User: How does a small helical protein hold a surface where greasy side chains sit among charges of both signs? The target is a hemerythrin-like domain-containing protein from Azospirillum, and the binder is a 64-residue minibinder.
Target sequence: MHADSRTGQLLHEDHHRAIDLLNALDRFLVLTGEDRPPACDEPDARKLLADLSPELGRELERHFALEEALFPRIAAAGAYELTADLDADHQTLLPLARRLARLCDLALREGFDEETWPVFRYFGRELVDGLVLHIQKEEGSLLAAVDEVLTPEQDAQLADAQASA
Starting binder: MDEVKEFLKNFFKSLSSFFRKHKSKELAEIFLEFFKDKFGKKFPKYAKLGVEILEKFYDSLDFN

Advisor: The binder has to bury oily side chains without stranding a charge or placing it beside its own kind. On the target, L103, L106, V119 and F123 offer grease, Y122 an aromatic ring, R99 and R102 positive charge, and E110, D113, E115 and E126 negative charge. The starting binder meets them with two helices. In helix 1, K21 pairs with target D113. In helix 2, I30 and F34 cover the greasy part, E33 pairs with R99 and K41 with E126. The structures are modelled, and every verdict on binding is likewise a computed one, judged from how a structure predictor rates the interface; nothing here is measured.

User: Take F18Y+E33W+D37M. What consequence does this mutant have for binding?

Advisor: In the starting binder, F18 on helix 1 packs against target T116. On helix 2, E33 packs on and pairs with R99, while D37 lies against Y122, uncomfortably near the like-charged E126. Binding is predicted to become much weaker, so the starting binder remains the current lead. Y18 gains a hydrogen bond to D113 and touches E115 and T116, W33 covers R99 and F123, and M37 keeps Y122. K41 loses its contacts with Y122 and E126. Those changes don't clearly account for so large a drop.

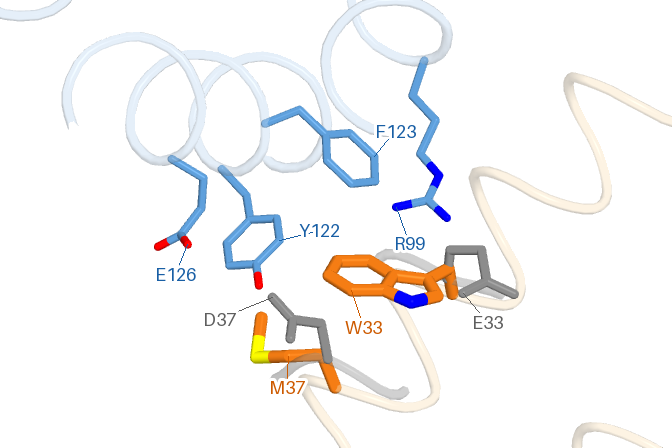
Close-up of E33W and D37M near target residues R99, Y122, F123 and E126, with the old side chains gray, the new ones orange and the target's residues blue. Dashes in these pictures mark polar contacts in a single prediction; the text counts only contacts that most of the models share.

User: How does L27I+F34Y+K38N alter the interaction?

Advisor: All three sit on helix 2. L27 packs on target L106, F34 nestles among P118, V119, Y122 and F123, and K38 rests on Y122. The interaction is predicted to be left about as it was, and the lead doesn't change. I27 keeps L106 and adds R102, Y34 keeps all four of its neighbors, and N38 only grazes Y122. Probably the swaps at 27 and 34 are mild because one stays greasy and the other stays aromatic.

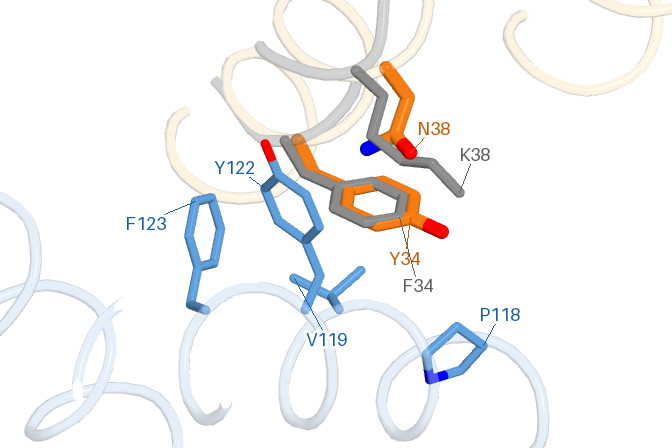
Close-up of F34Y and K38N, with target residues P118, V119, Y122 and F123.

User: Is binding gained or reduced with I30K+D37K?

Advisor: I30, midway along helix 2, packs against target R99, R102, L103 and F123; D37, two turns on, touches Y122 near E126. Binding is predicted to be sharply reduced, and the lead stands. The model finds no dependable pose for this mutant, so its new contacts can't be read. A likely problem is that K30 brings positive charge toward two arginines, though the edit at 37 came along and neither is tested alone.

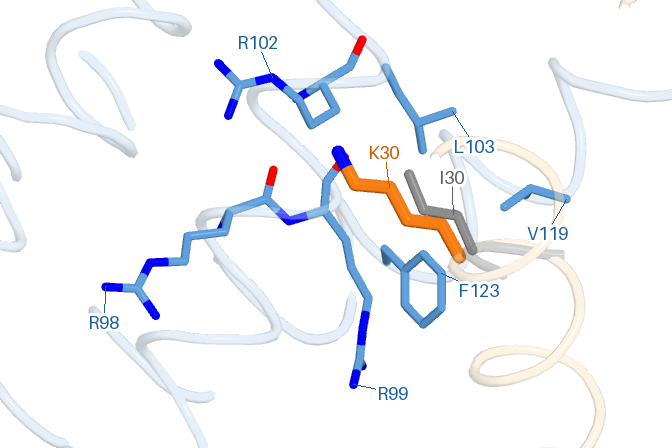
Close-up of I30K, laid onto the earlier design's pose, near target residues R99, R102, L103 and F123.

User: Should E26L+L27S be avoided?

Advisor: These neighbors open the contact surface of helix 2: E26 lies on target R102, and L27 packs on L106. Yes, on the prediction: binding falls a long way, and the lead is kept. The mutant has no trustworthy docked arrangement to inspect. S27 is small and polar where a greasy side chain met L106, which plausibly hurts, but E26L also removes an acid beside an arginine, and the two effects can't be separated.

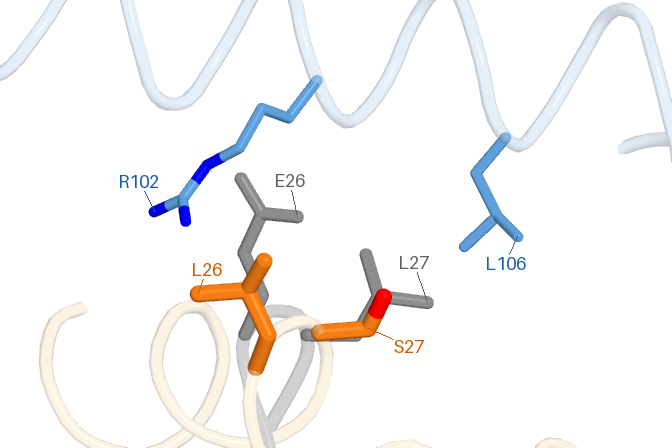
Close-up of E26L and L27S, with target residues R102 and L106.

User: What about E26Y+I30R? What does it do to binding?

Advisor: E26 touches target R102, and I30, one turn further along helix 2, packs on R99, R102, L103 and F123. Binding is predicted to become much weaker, so the mutant is dropped. Again the modelled placement is too uncertain to yield contacts. R30 would set a positive charge near R99 and R102, so repulsion is a reasonable suspicion, with E26Y a possible contributor.

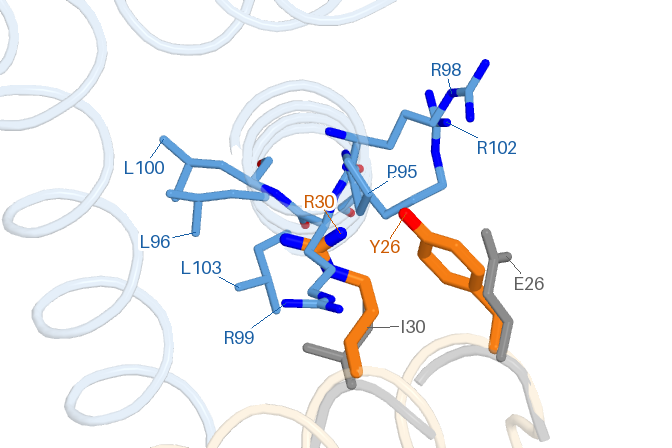
Close-up of E26Y and I30R, laid onto the earlier design's pose, near target residues R99, R102 and L103.

User: And I30V+K41F: how is the interaction altered?

Advisor: I30 has the greasy and arginine contacts just described. K41, near the end of helix 2, hydrogen-bonds to target Y122 and pairs with E126. The interaction is predicted to be essentially unaltered, and the lead stays put. V30 still packs on R99, L103 and F123, while F41 has no lasting contact. Elsewhere, K21 gains a salt bridge with E110 and L27 reaches R102; F18 trades T116 for L106, H22 loses its bond to E110, and F34 loses P118. V30 is smaller but still greasy, which may be why it is tolerated.

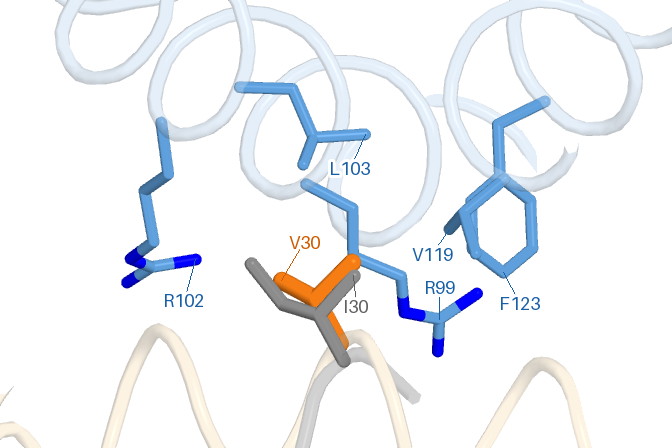
Close-up of I30V, with target residues R99, R102, L103, V119 and F123.

User: Is binding gained or reduced with H22Y+K38W?

Advisor: H22, on helix 1, packs on target L106 and hydrogen-bonds to E110; K38, on helix 2, lies on Y122. Binding is predicted to be reduced, and the lead holds. Y22 keeps L106, adds T116 and forms a hydrogen bond to D113 instead of E110. W38 finds no steady partner on the target, and F18 lets go of T116. The contacts don't show which change is costly.

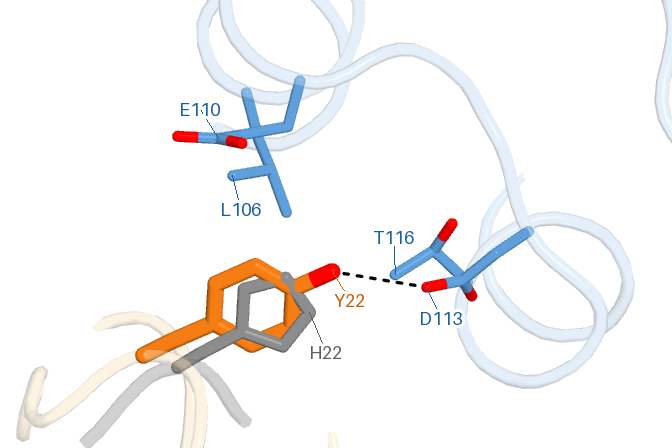
Close-up of H22Y, with target residues L106, E110, D113 and T116.

User: Should F18Y+K21Y+F31S be avoided?

Advisor: On helix 1, F18 packs on target T116 and K21 pairs with D113. On helix 2, F31 packs on E115 and V119. Yes, by the prediction: binding drops steeply, and the lead remains. No reliable pose emerges to show what replaces those contacts. K21Y removes a positive charge that faced an acid, a probable loss, but F31S also strips away a large greasy side chain and F18Y is there too.

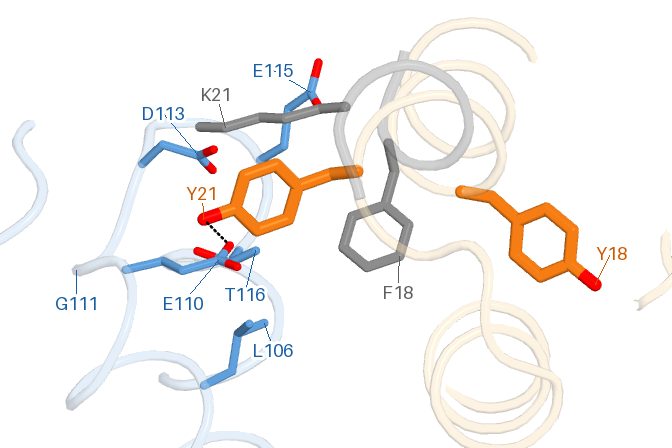
Close-up of F18Y and K21Y, near target residues L106, E110, D113, E115 and T116.

User: What consequence does E33R+F34E+D37Y have?

Advisor: On helix 2, E33 pairs with target R99, F34 packs among P118, V119, Y122 and F123, and D37 touches Y122. Binding is predicted to become far weaker, so nothing carries forward. The model can't place this mutant with confidence. E34 puts a negative charge where an aromatic ring met greasy neighbors, a likely penalty, though R33 facing R99 could matter as well.

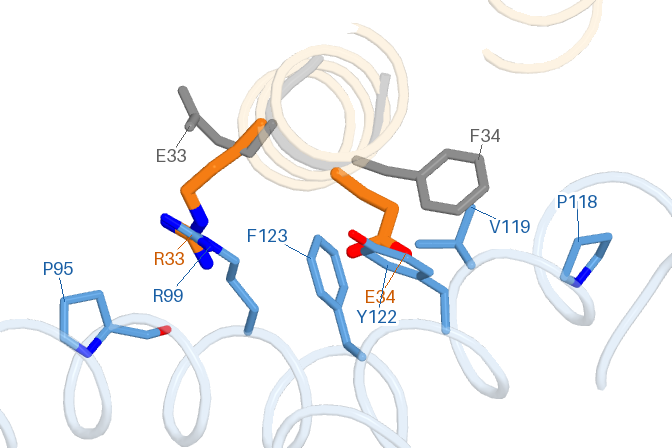
Close-up of E33R and F34E, laid onto the earlier design's pose, near target residues R99, P118, V119, Y122 and F123.

User: How does F34G+D37L alter the interaction?

Advisor: The same F34 pocket is involved, along with D37's contact with target Y122. The interaction is predicted to be greatly diminished, and the lead is unchanged. There is no credible pose from which to list new contacts. Glycine has no side chain to fill the space F34 occupied, which probably costs packing; the share due to D37L is unknown.

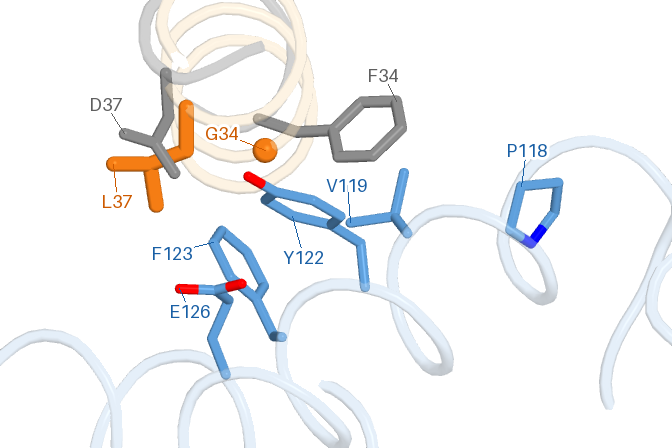
Close-up of F34G and D37L, with target residues P118, V119, Y122, F123 and E126.

User: Is binding gained or reduced with F18M+G40A?

Advisor: F18 packs on target T116 from helix 1, whereas G40, late in helix 2, has no steady contact with the target. Binding is predicted to be gained, by a plain margin, and this mutant becomes the current lead. M18 merely brushes E115, and A40 still touches nothing on the target. L27 picks up T116, while H22 loses L106, I30 loses R102 and F34 loses P118. The contacts don't explain the gain, and the two edits aren't separated.

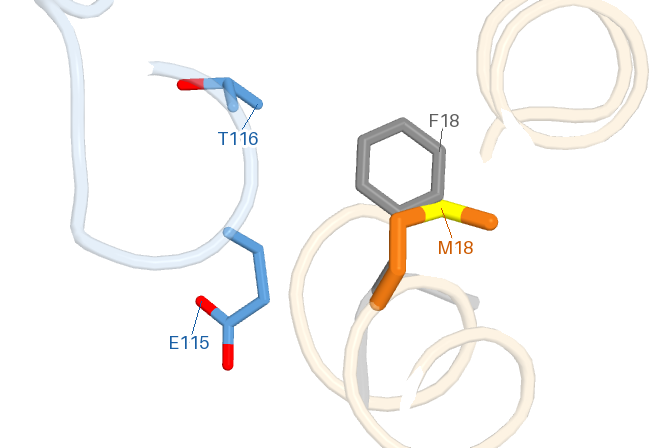
Close-up of F18M, with target residues E115 and T116.

User: Building on that lead, should L27F+K41R be avoided?

Advisor: L27 now packs on target L106 and T116, and K41 bonds to Y122 and pairs with E126. Yes, the prediction says: binding drops, and the lead keeps M18 and A40 without these edits. F27 spreads over L103, L106, E115, T116 and V119, and R41 preserves both of K41's contacts. D37 gains a hydrogen bond to Y122 but sits close to E126. K21 loses its salt bridge with D113, one plausible cost.

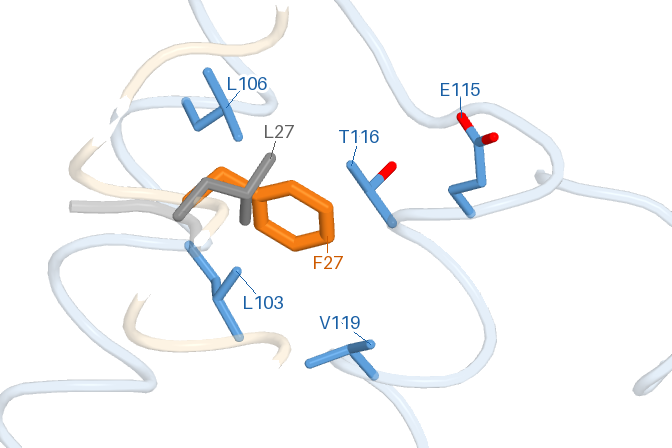
Close-up of L27F, with target residues L103, L106, E115, T116 and V119.

User: What consequence does M18Y+E33A+K41H have for binding?

Advisor: M18 barely reaches target E115, E33 packs on R99, and K41 holds Y122 and E126. Binding is predicted to become weaker, so the lead stays. Y18 hydrogen-bonds to D113 and packs on E115 and T116, A33 still touches R99, and H41 hardly meets Y122. Meanwhile S17 loses E115, and both K21 and H22 lose D113. Losing the opposite-charge pair at K21 may outweigh what Y18 gains.

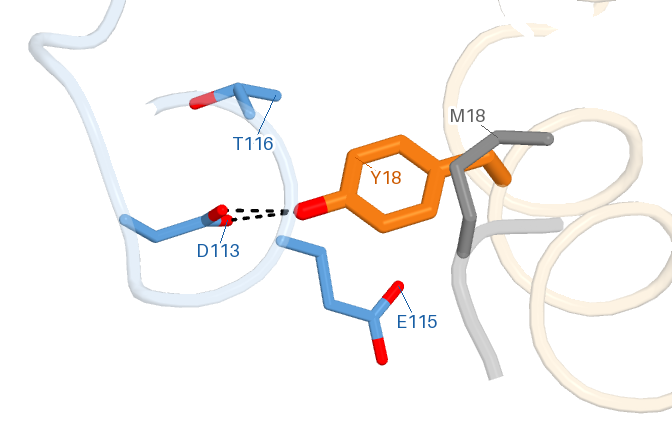
Close-up of M18Y, with target residues D113, E115 and T116.

User: How does S17R+F34Y+L49E alter the interaction?

Advisor: S17, on helix 1, hydrogen-bonds to target E115; F34 packs on V119, Y122 and F123; L49, on helix 3, touches nothing on the target. The interaction is predicted to be plainly enhanced, and all three edits join the lead. R17 packs on E115 and forms a salt bridge with it, S14 adds a hydrogen bond to E115, and Y34 packs on P118 as well as its earlier neighbors. E49 stays clear of the target. Opposite charges at R17 and E115 offer a likely reason, but no mutant isolates that edit.

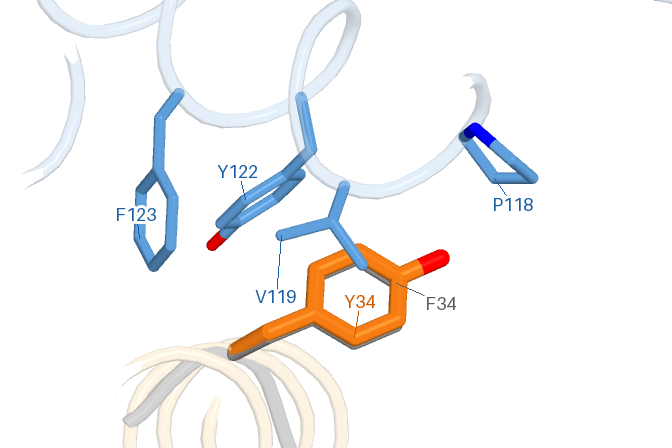
Close-up of F34Y, with target residues P118, V119, Y122 and F123.

User: From this lead, is binding gained or reduced with E33L+F35S+D37E?

Advisor: E33 pairs with target R99, D37 packs on Y122, and F35 has no steady target contact. Neither: binding is predicted to stay about the same, and the lead is retained. L33 packs on R99 and F123, S35 remains uninvolved, and E37 adds a hydrogen bond to Y122 while sitting near E126. R17 also pairs with E114, and S14 and M18 pack on E115; K21 loses its packing on D113, and F31 loses E115 and T116. Gains and losses may roughly cancel.

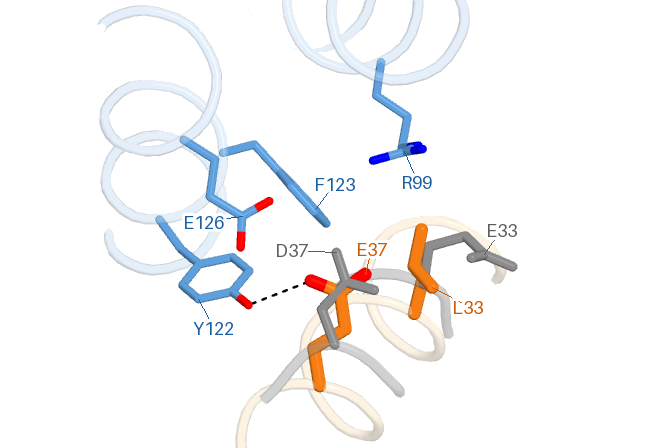
Close-up of E33L and D37E, with target residues R99, Y122, F123 and E126.

User: Should R17D+E26P+I30Y be avoided?

Advisor: R17 pairs with target E115, E26 packs on R102, and I30 covers R99, R102, L103 and F123. Yes, according to the prediction: binding falls heavily, and the lead stands. The modelled complex is too unsure to supply new contacts. D17 would face E115 with the same charge, a likely source of repulsion, but proline within a helix and the bulkier Y30 are also suspects.

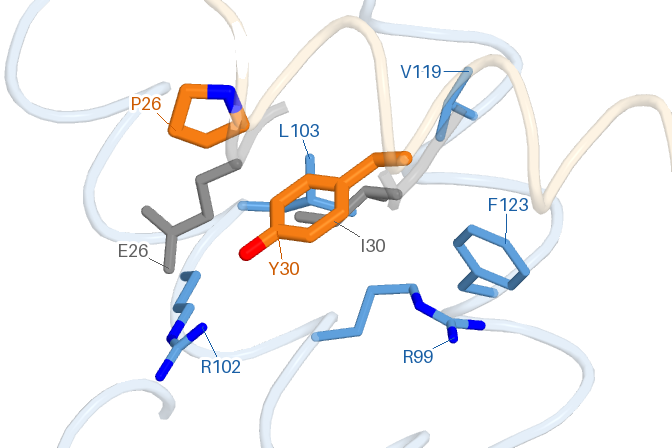
Close-up of E26P and I30Y, with target residues R99, R102, L103, V119 and F123.

User: Which design is best overall, and how does it differ from the start?

Advisor: It is the lead carrying F18M+G40A and S17R+F34Y+L49E, predicted to bind far more strongly than the starting binder, with a confidently modelled interface.
Final binder: MDEVKEFLKNFFKSLSRMFRKHKSKELAEIFLEYFKDKFAKKFPKYAKEGVEILEKFYDSLDFN

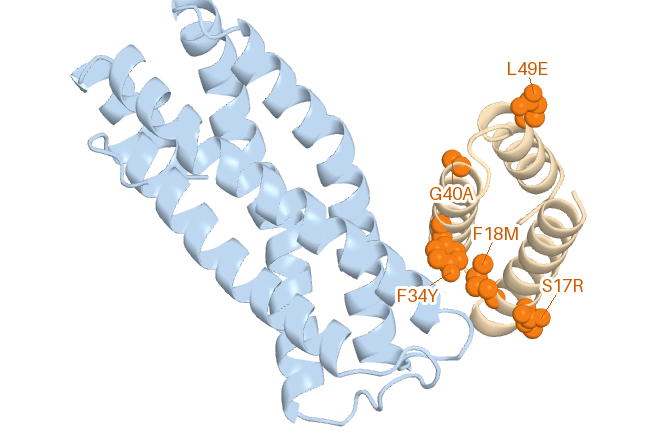
The whole final complex, target pale blue and binder pale orange, with the side chains that differ from the start as orange spheres.

User: So what does this target want from a binder?

Advisor: The predictions favor a greasy, aromatic stripe on helix 2, flanked by well-matched charges. Position 30 wants a medium-sized greasy side chain: isoleucine serves and valine seems tolerated, while mutants with lysine, arginine or tyrosine there all fall far. Position 34 wants an aromatic ring, phenylalanine or tyrosine, and mutants with glycine or glutamate do badly. At 27, leucine or isoleucine looks safe; serine and phenylalanine each appear in weaker mutants. F31 is best kept, though its only test is a shared one.

For charge, the predictions favor positive side chains on helix 1 facing the target's acids: K21 toward D113 and R17 toward E115. E26 beside R102 is worth keeping, since every mutant that replaces it drops sharply. An acid at 37 also looks wise, because only glutamate is tolerated there, although its listed contacts don't say why. E33 and K41 make sensible salt bridges, yet each is lost in a mutant that holds steady, so neither looks strictly essential. At 18, methionine appears in the gain and tyrosine only in weaker mutants.

What to avoid, then, is positive charge near R99 and R102, negative charge near E115 or in the greasy stripe, and small or polar replacements where the binder buries its oily side chains. Most of these edits were tested in company, so they are leads to test singly, and whether any of these designs truly binds remains unknown.